# An antibody Fv against a cyanobacterial MerR regulator

A phenylalanine is the only aromatic residue in this site. It follows a loop ending in a pair of glycines, with arginines and helices nearby. The target is a MerR family DNA-binding transcriptional regulator from Cyanophyceae. Every structure and change in binding described here came from a computational model, not from measurement.

Target: MLLQEKTKQIGTVASLSGVPIKTIRYYEELGLLKASGRTEGGFRLFESDVLSRLHFIKRSQSLGLSLLEIKEFLDVHDQGDLPCEHIKVKLYHVREITYD

Starting Fv: VH: EVQLVESGGGLVQPGGSLRLSCAASGFDEGDYWDHWVRQAPGKGLEWVASIDTFDGVTYYADSVKGRFTISADTSKNTAYLQMNSLRAEDTAVYYCARPDDSIVDGEVLMAYWGQGTLVTVSS VL: DIQMTQSPSSLSASVGDRVTITCRASQSISDNLAWYQQKPGKAPKLLIYSASGLRSGVPSRFSGSRSGTDFTLTISSLQPEDFATYYCQQYYSTPRTFGQGTKVEIK

Predicted structure:
Amino acid sequence: MLLQEKTKQIGTVASLSGVPIKTIRYYEELGLLKASGRTEGGFRLFESDVLSRLHFIKRSQSLGLSLLEIKEFLDVHDQGDLPCEHIKVKLYHVREITYD
Amino acid sequence: EVQLVESGGGLVQPGGSLRLSCAASGFDEGDYWDHWVRQAPGKGLEWVASIDTFDGVTYYADSVKGRFTISADTSKNTAYLQMNSLRAEDTAVYYCARPDDSIVDGEVLMAYWGQGTLVTVSS
Amino acid sequence: DIQMTQSPSSLSASVGDRVTITCRASQSISDNLAWYQQKPGKAPKLLIYSASGLRSGVPSRFSGSRSGTDFTLTISSLQPEDFATYYCQQYYSTPRTFGQGTKVEIK
Repeated sequence: MLLQEKTKQIGTVASLSGVPIKTIRYYEELGLLKASGRTEGGFRLFESDVLSRLHFIKRSQSLGLSLLEIKEFLDVHDQGDLPCEHIKVKLYHVREITYD
Repeated sequence: EVQLVESGGGLVQPGGSLRLSCAASGFDEGDYWDHWVRQAPGKGLEWVASIDTFDGVTYYADSVKGRFTISADTSKNTAYLQMNSLRAEDTAVYYCARPDDSIVDGEVLMAYWGQGTLVTVSS
Repeated sequence: DIQMTQSPSSLSASVGDRVTITCRASQSISDNLAWYQQKPGKAPKLLIYSASGLRSGVPSRFSGSRSGTDFTLTISSLQPEDFATYYCQQYYSTPRTFGQGTKVEIK
């Protein structure tokens, strides 16, 4: 029986998520993800919720949101603000642009 | 094909300085770990320094701390090793190395190596 | 600092022999161990990563294994191109450290 790891290295995140390491690094650069620390050897560590976060990013892109819009949502969510109304407005605007 | 090419080695007197370069080509765009490893004539391998170019975090062997500085210019795909206060025991072939992104959990692994550049510290 | 004690320091062998080189870490390093091959005048070449992972393009006669802090590189049937010096290296922590090397020579 394997115990679920609390933190994961970038290579393991890529393998489990199906998102390439280069894309994960790009998301970090944009502020969509943040490494939680490093091992003694310098491996970047991510919290286990990074997989859910990557899933959200990929799902939101498939619904037509830009990475900038996704970052705005994640910034609001990370601060504990009320994202539902903010997200509804953005999803409504994305739908209008797509079908107009 | 990926390639790493070191340059900047030569003969220098004790107390002198040299700057080594590691030019990378054929790698995908993005940030990489860059490593320097040295090998004194007839001796084994010794790690010198590493940098993660993503955030510029650096690591040094105790034998070089305060004297050597690793850096990178990602726009030129080049890593550097500034070597100051050189000593006779710094005489070695200096290699640069990079990870291979296809290796799972190999983020800091020395998968690709350059040909090396010789540094000789002698009066 | 993690010391890597490699043995033997040299060995003589014939083509076709089974060769075993060992490396002991002074403390736990998980599977964060690599094996390198180096020929005279050349840079090291990565053979094995993560204790037992075979690098793409490396012949299947090379294998790595771990038992606790003891690591083994095995060459199942030595070939003429395998006469070289072999190094283990831990990448679990800094400073990153190498074993002192094992020179494999023709008998």

Heavy- and light-chain residues carry the prefixes H: and L: and are numbered sequentially along each chain. Target residues have no prefix.

In the starting model, H:Glu107, H:Val108 and L:Tyr91 surrounded that phenylalanine, Phe43. CDR-L3 hydrogen-bonded to the backbone of Glu40 and Gly41, while acidic heavy-chain residues paired with Arg25, Arg38 and Arg44. This design was the first running best.

## The heavy-chain loops and the glycine turn

The first mutation, H:valine 104 to alanine in CDR-H3, was predicted to be neutral. The valine had only grazed Gly11, and the alanine grazed Gly11 and Ile21, so there was probably little packing to lose. H:Glu107 gained a salt bridge to Arg25, but the starting design remained the running best.

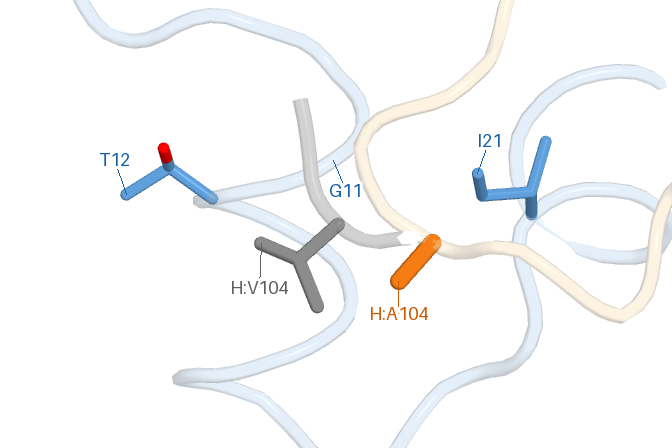
H:valine 104 to alanine near Gly11, Thr12 and Ile21, with the old side chain gray, the new one orange and target residues blue. These views use one predicted model apiece and draw its polar contacts as dashes; the text counts only contacts that most of the models share.

H:aspartate 52 to tyrosine in CDR-H2, together with H:aspartate 105 to glutamate in CDR-H3, scored level with the running best and was not kept. H:Tyr52 traded packing and a salt bridge at Arg38 for packing and a hydrogen bond at Arg44, which H:Glu107 now also leaned on. H:Glu105 kept a hydrogen bond to Thr12 but lost the one to its backbone. Gains and losses may have cancelled.

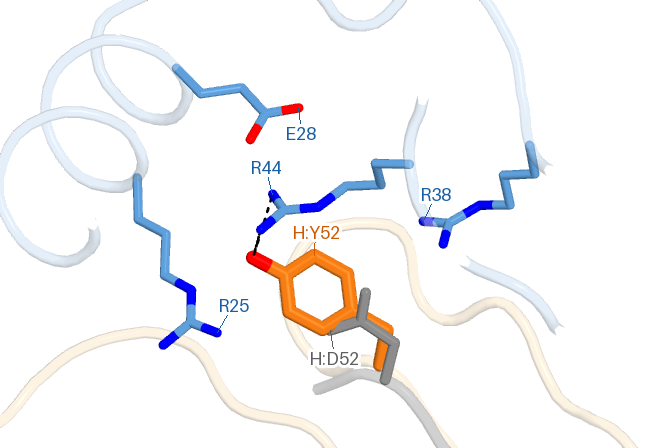
H:aspartate 52 to tyrosine, with Arg25, Glu28, Arg38 and Arg44.

In CDR-L3, L:arginine 96 to proline was predicted to be severely damaging. The arginine had hydrogen-bonded to the backbone of Gly41. Proline has no donor to offer and also constrains a loop, but the variant could not be placed reliably on the target, so the cause remained uncertain.

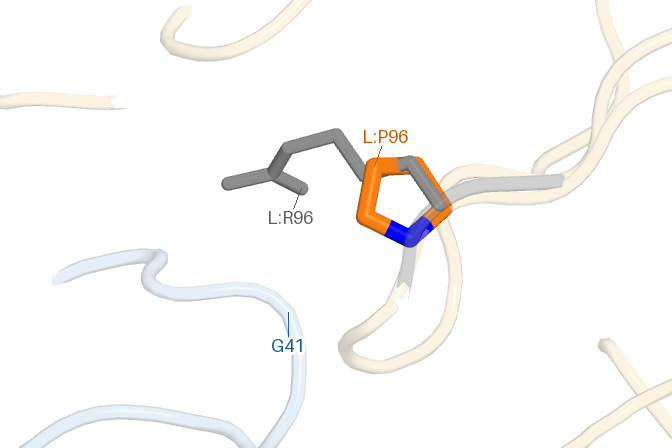
L:arginine 96 to proline, with Gly41.

Changing H:aspartate 101 to asparagine in CDR-H3 was predicted to be tolerated, without displacing the running best. The salt bridge to Arg25 gave way to glancing contacts with Ile21 and Arg25. This ion pair apparently contributed little, as is common where water competes for the charges.

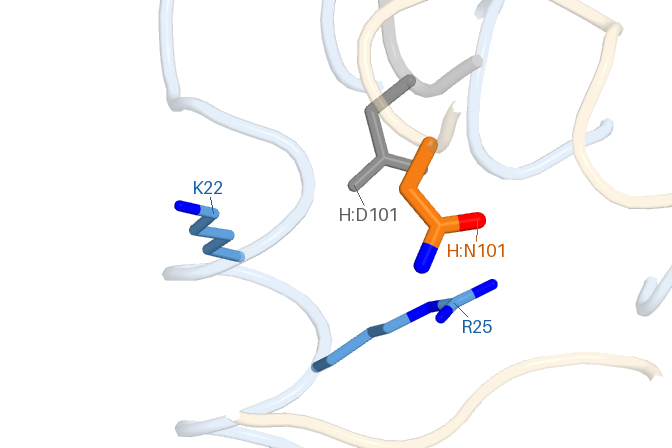
H:aspartate 101 to asparagine, with Lys22 and Arg25.

H:glutamate 107 to lysine, also in CDR-H3, was predicted to weaken binding. The glutamate had rested against Ile10 and Phe43 and held Arg44 through both a salt bridge and a backbone hydrogen bond. A positive charge beside that arginine would plausibly be repelled, although the model gave no trustworthy pose to confirm it.

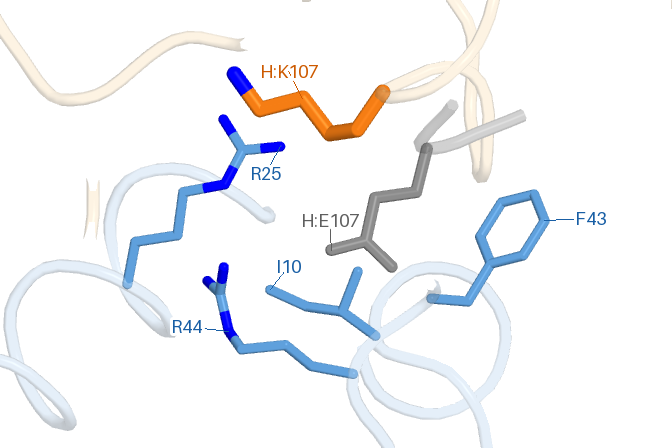
H:glutamate 107 to lysine, with Ile10, Arg25, Phe43 and Arg44.

The variant carrying L:arginine 96 to methionine scored far below the running best. Again the binding pose was unresolved. Methionine is long and flexible, so proline's rigidity could not account for both results. Neither replacement can donate a side-chain hydrogen bond to Gly41, which suggested that this bond, or the arginine's charge, mattered.

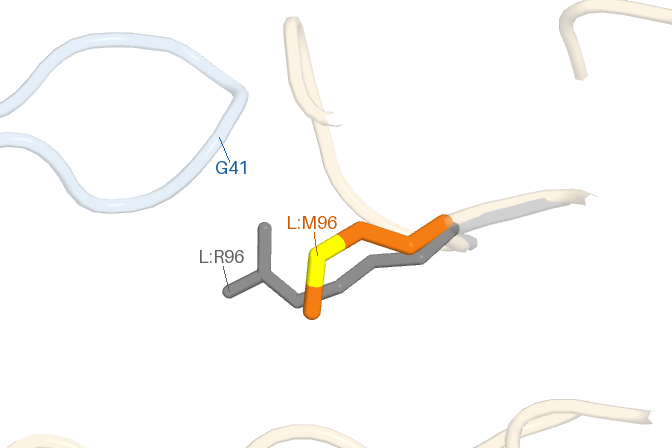
L:arginine 96 to methionine beside Gly41, with the variant laid onto the earlier design's pose.

## CDR-H3 and the helical face

Combining H:phenylalanine 54 to tyrosine in CDR-H2 with H:aspartate 101 to serine was predicted to be neutral, and neither mutation was carried forward. The ring at H:54 still lay against Glu28 and Arg44 but left Glu29, while H:Ser101 made no lasting contact. Elsewhere, H:Asp105 gained a hydrogen bond to the Gly11 backbone and H:Glu107 slipped off Ile10. Once more, the salt bridge from H:101 seemed dispensable.

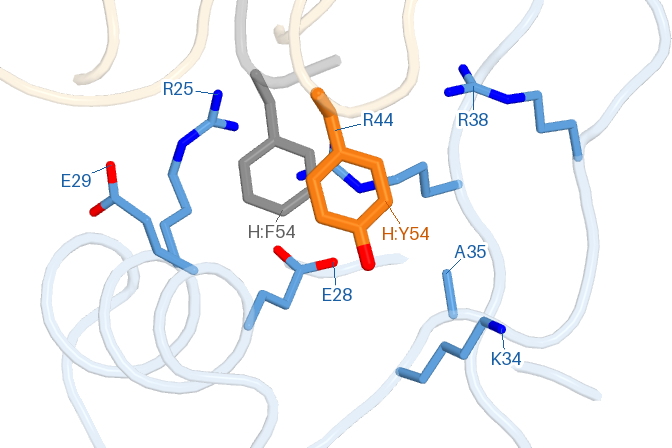
H:phenylalanine 54 to tyrosine, with target residues including Glu28, Glu29 and Arg44.

H:aspartate 101 to tyrosine was predicted to be beneficial and became the running best. Where the aspartate had offered only a salt bridge, the tyrosine lay across Ile21, Lys22 and Arg25 and hydrogen-bonded to Arg25. Lysine and arginine have long aliphatic stems, and covering these along with the isoleucine probably gave more than charge pairing had. Arg25 also found new salt-bridge partners in H:Asp52 and H:Glu107.

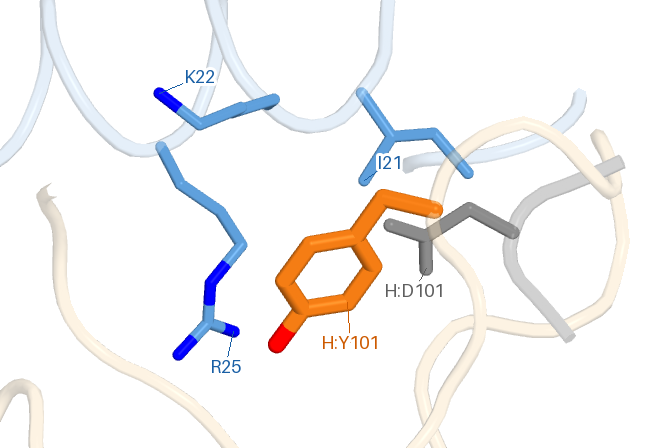
H:aspartate 101 to tyrosine, with Ile21, Lys22 and Arg25.

On that background, H:aspartate 105 to tyrosine was predicted to strengthen binding, and it too was carried forward. In the running best, the aspartate had lost its original hydrogen bonds and merely brushed Gly11, Thr12 and Phe43. The tyrosine settled onto Gly11 and Thr12, though H:Asp28 came off Lys22. Glycine leaves the helix backbone exposed, which likely suited a flat ring.

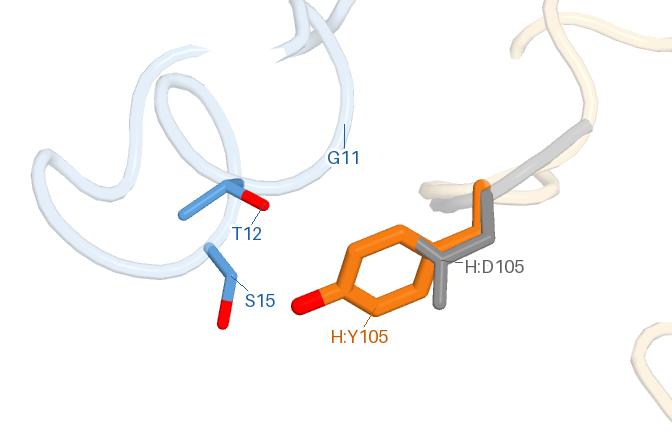
H:aspartate 105 to tyrosine, with Gly11, Thr12 and Ser15.

Between the two tyrosines, H:isoleucine 103 to arginine was predicted to be strongly deleterious. Both side chains made only marginal contact with Ile21, so the direct contacts did not explain it. However, H:Tyr105 lost its hold on Gly11 and Thr12, hinting that the isoleucine helped to shape the loop.

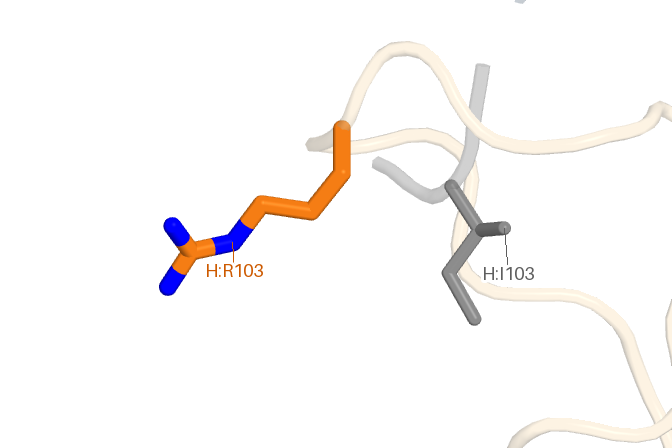
H:isoleucine 103 to arginine, with no target residue close enough to be drawn.

## The surface from Gly11 to Arg44

In CDR-H1, H:aspartate 31 to threonine scored below the running best. The aspartate had sat near the like charge of the target's Glu29, but its backbone had hydrogen-bonded to Arg25, whereas the threonine made no steady contact. H:Tyr32 moved in against Arg25 and bonded to Glu29, while H:Tyr101 lost its grip on Arg25 and H:Glu107 its salt bridge to Arg44. This rearrangement seemed to cost more than any relief of repulsion returned.

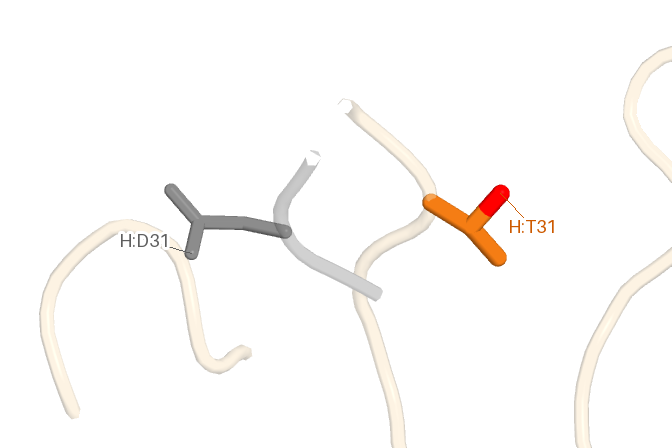
H:aspartate 31 to threonine, with the old binder laid onto the new pose and no target residue close enough to be drawn.

H:tyrosine 105 to valine was predicted to weaken binding sharply. The valine only skimmed Gly11 and Phe43, and renewed contact between H:Asp28 and Lys22 did not compensate. Hydrophobicity alone was apparently insufficient: covering Gly11 and Thr12 seemed to take the reach and breadth of a ring.

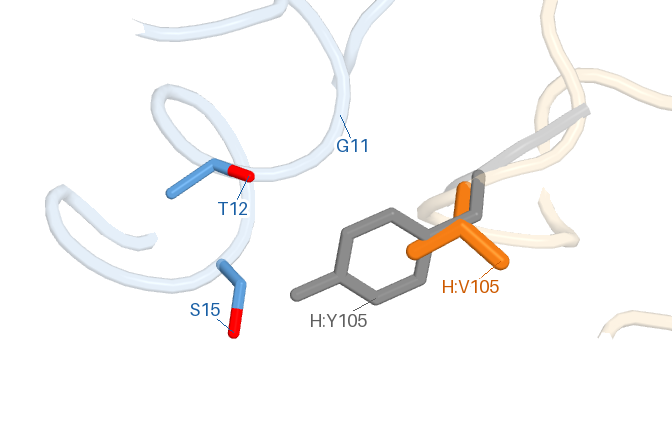
H:tyrosine 105 to valine, with Gly11, Thr12 and Ser15.

The pairing of H:phenylalanine 54 to tyrosine with H:tyrosine 101 to glycine was predicted to be highly damaging. H:Tyr54 kept Glu28 and exchanged Glu29 for Arg44. H:Gly101 retained just a trace of contact with Ile21, giving up the packing along the helix and the hydrogen bond to Arg25. The glycine was the likelier culprit, since H:Tyr54 had appeared in a neutral variant, but this pair could not establish that.

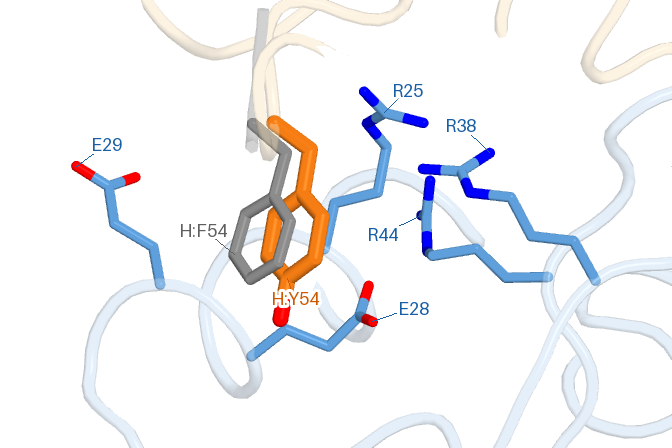
H:phenylalanine 54 to tyrosine, with Arg25, Glu28, Glu29, Arg38 and Arg44.

On its own, H:tyrosine 101 to serine scored far below the running best. The serine made no stable contact with the helix, and the backbone bond from H:Asp31 to Arg25 also disappeared. Serine had earlier replaced aspartate in a neutral variant, so the loss here most likely reflected the value of the ring.

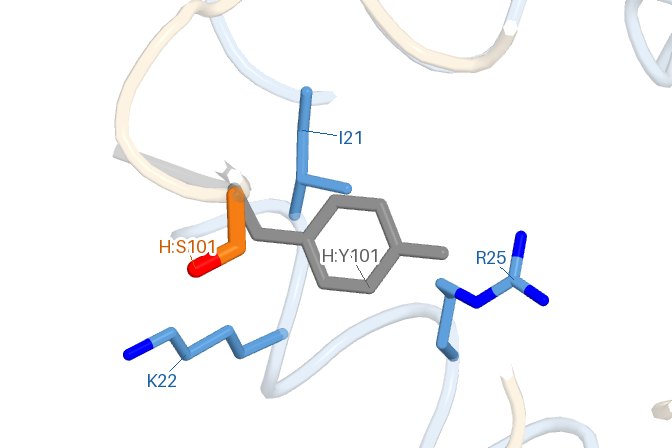
H:tyrosine 101 to serine, with Ile21, Lys22 and Arg25.

H:tryptophan 33 to tyrosine in CDR-H1, made with H:phenylalanine 54 to glutamine, was predicted to be advantageous and gave a new running best. H:Tyr33 preserved the tryptophan's packing on Gly42 and added hydrogen bonds to that residue's backbone and to Arg38. H:Gln54 left Glu28, stayed against Glu29 and hydrogen-bonded to Arg44. H:Val108 reached Gly42 and H:Asp28 returned to Lys22, while H:Tyr101 lost Lys22 and its hydrogen bond to Arg25. Polar groups plausibly suited this charged patch, but neither mutation could be credited separately.

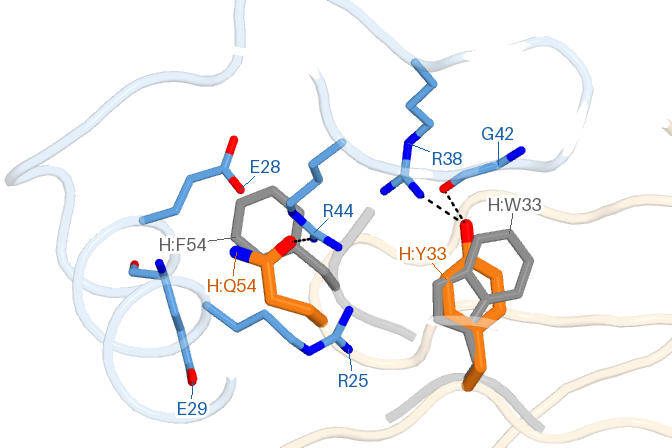
H:tryptophan 33 to tyrosine and H:phenylalanine 54 to glutamine, with Arg25, Glu28, Glu29, Arg38, Gly42 and Arg44.

## The whole interface

That variant was the best overall, carrying H:Tyr33, H:Gln54, H:Tyr101 and H:Tyr105. It scored far above the starting design, and its interface was predicted with confidence.

Final Fv: VH: EVQLVESGGGLVQPGGSLRLSCAASGFDEGDYYDHWVRQAPGKGLEWVASIDTQDGVTYYADSVKGRFTISADTSKNTAYLQMNSLRAEDTAVYYCARPDYSIVYGEVLMAYWGQGTLVTVSS VL: DIQMTQSPSSLSASVGDRVTITCRASQSISDNLAWYQQKPGKAPKLLIYSASGLRSGVPSRFSGSRSGTDFTLTISSLQPEDFATYYCQQYYSTPRTFGQGTKVEIK

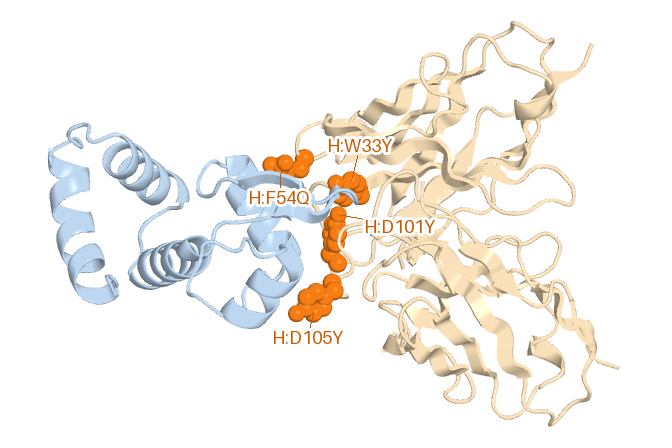
The final complex, with the target pale blue, the binder pale orange and side chains that differ from the start shown as orange spheres.

On the helices, the predictions favored aromatic cover, with tyrosine at H:101 over Ile21 and Arg25 and at H:105 over Gly11 and Thr12. Around the arginines they favored acidic and polar partners, notably glutamate at H:107 and, as a pair, tyrosine at H:33 and glutamine at H:54. H:Asp52 bridged Arg25, Arg38 and Arg44 in the final model, though a variant without it had earlier been tolerated. At the glycine turn they favored arginine at L:96 as a donor to the Gly41 backbone, while H:Glu107, H:Val108 and L:Tyr91 enclosed Phe43.

The predictions argued against small side chains at H:101 and H:105, a positive charge at H:103 or H:107, threonine in place of H:Asp31, and nonpolar replacements for L:Arg96.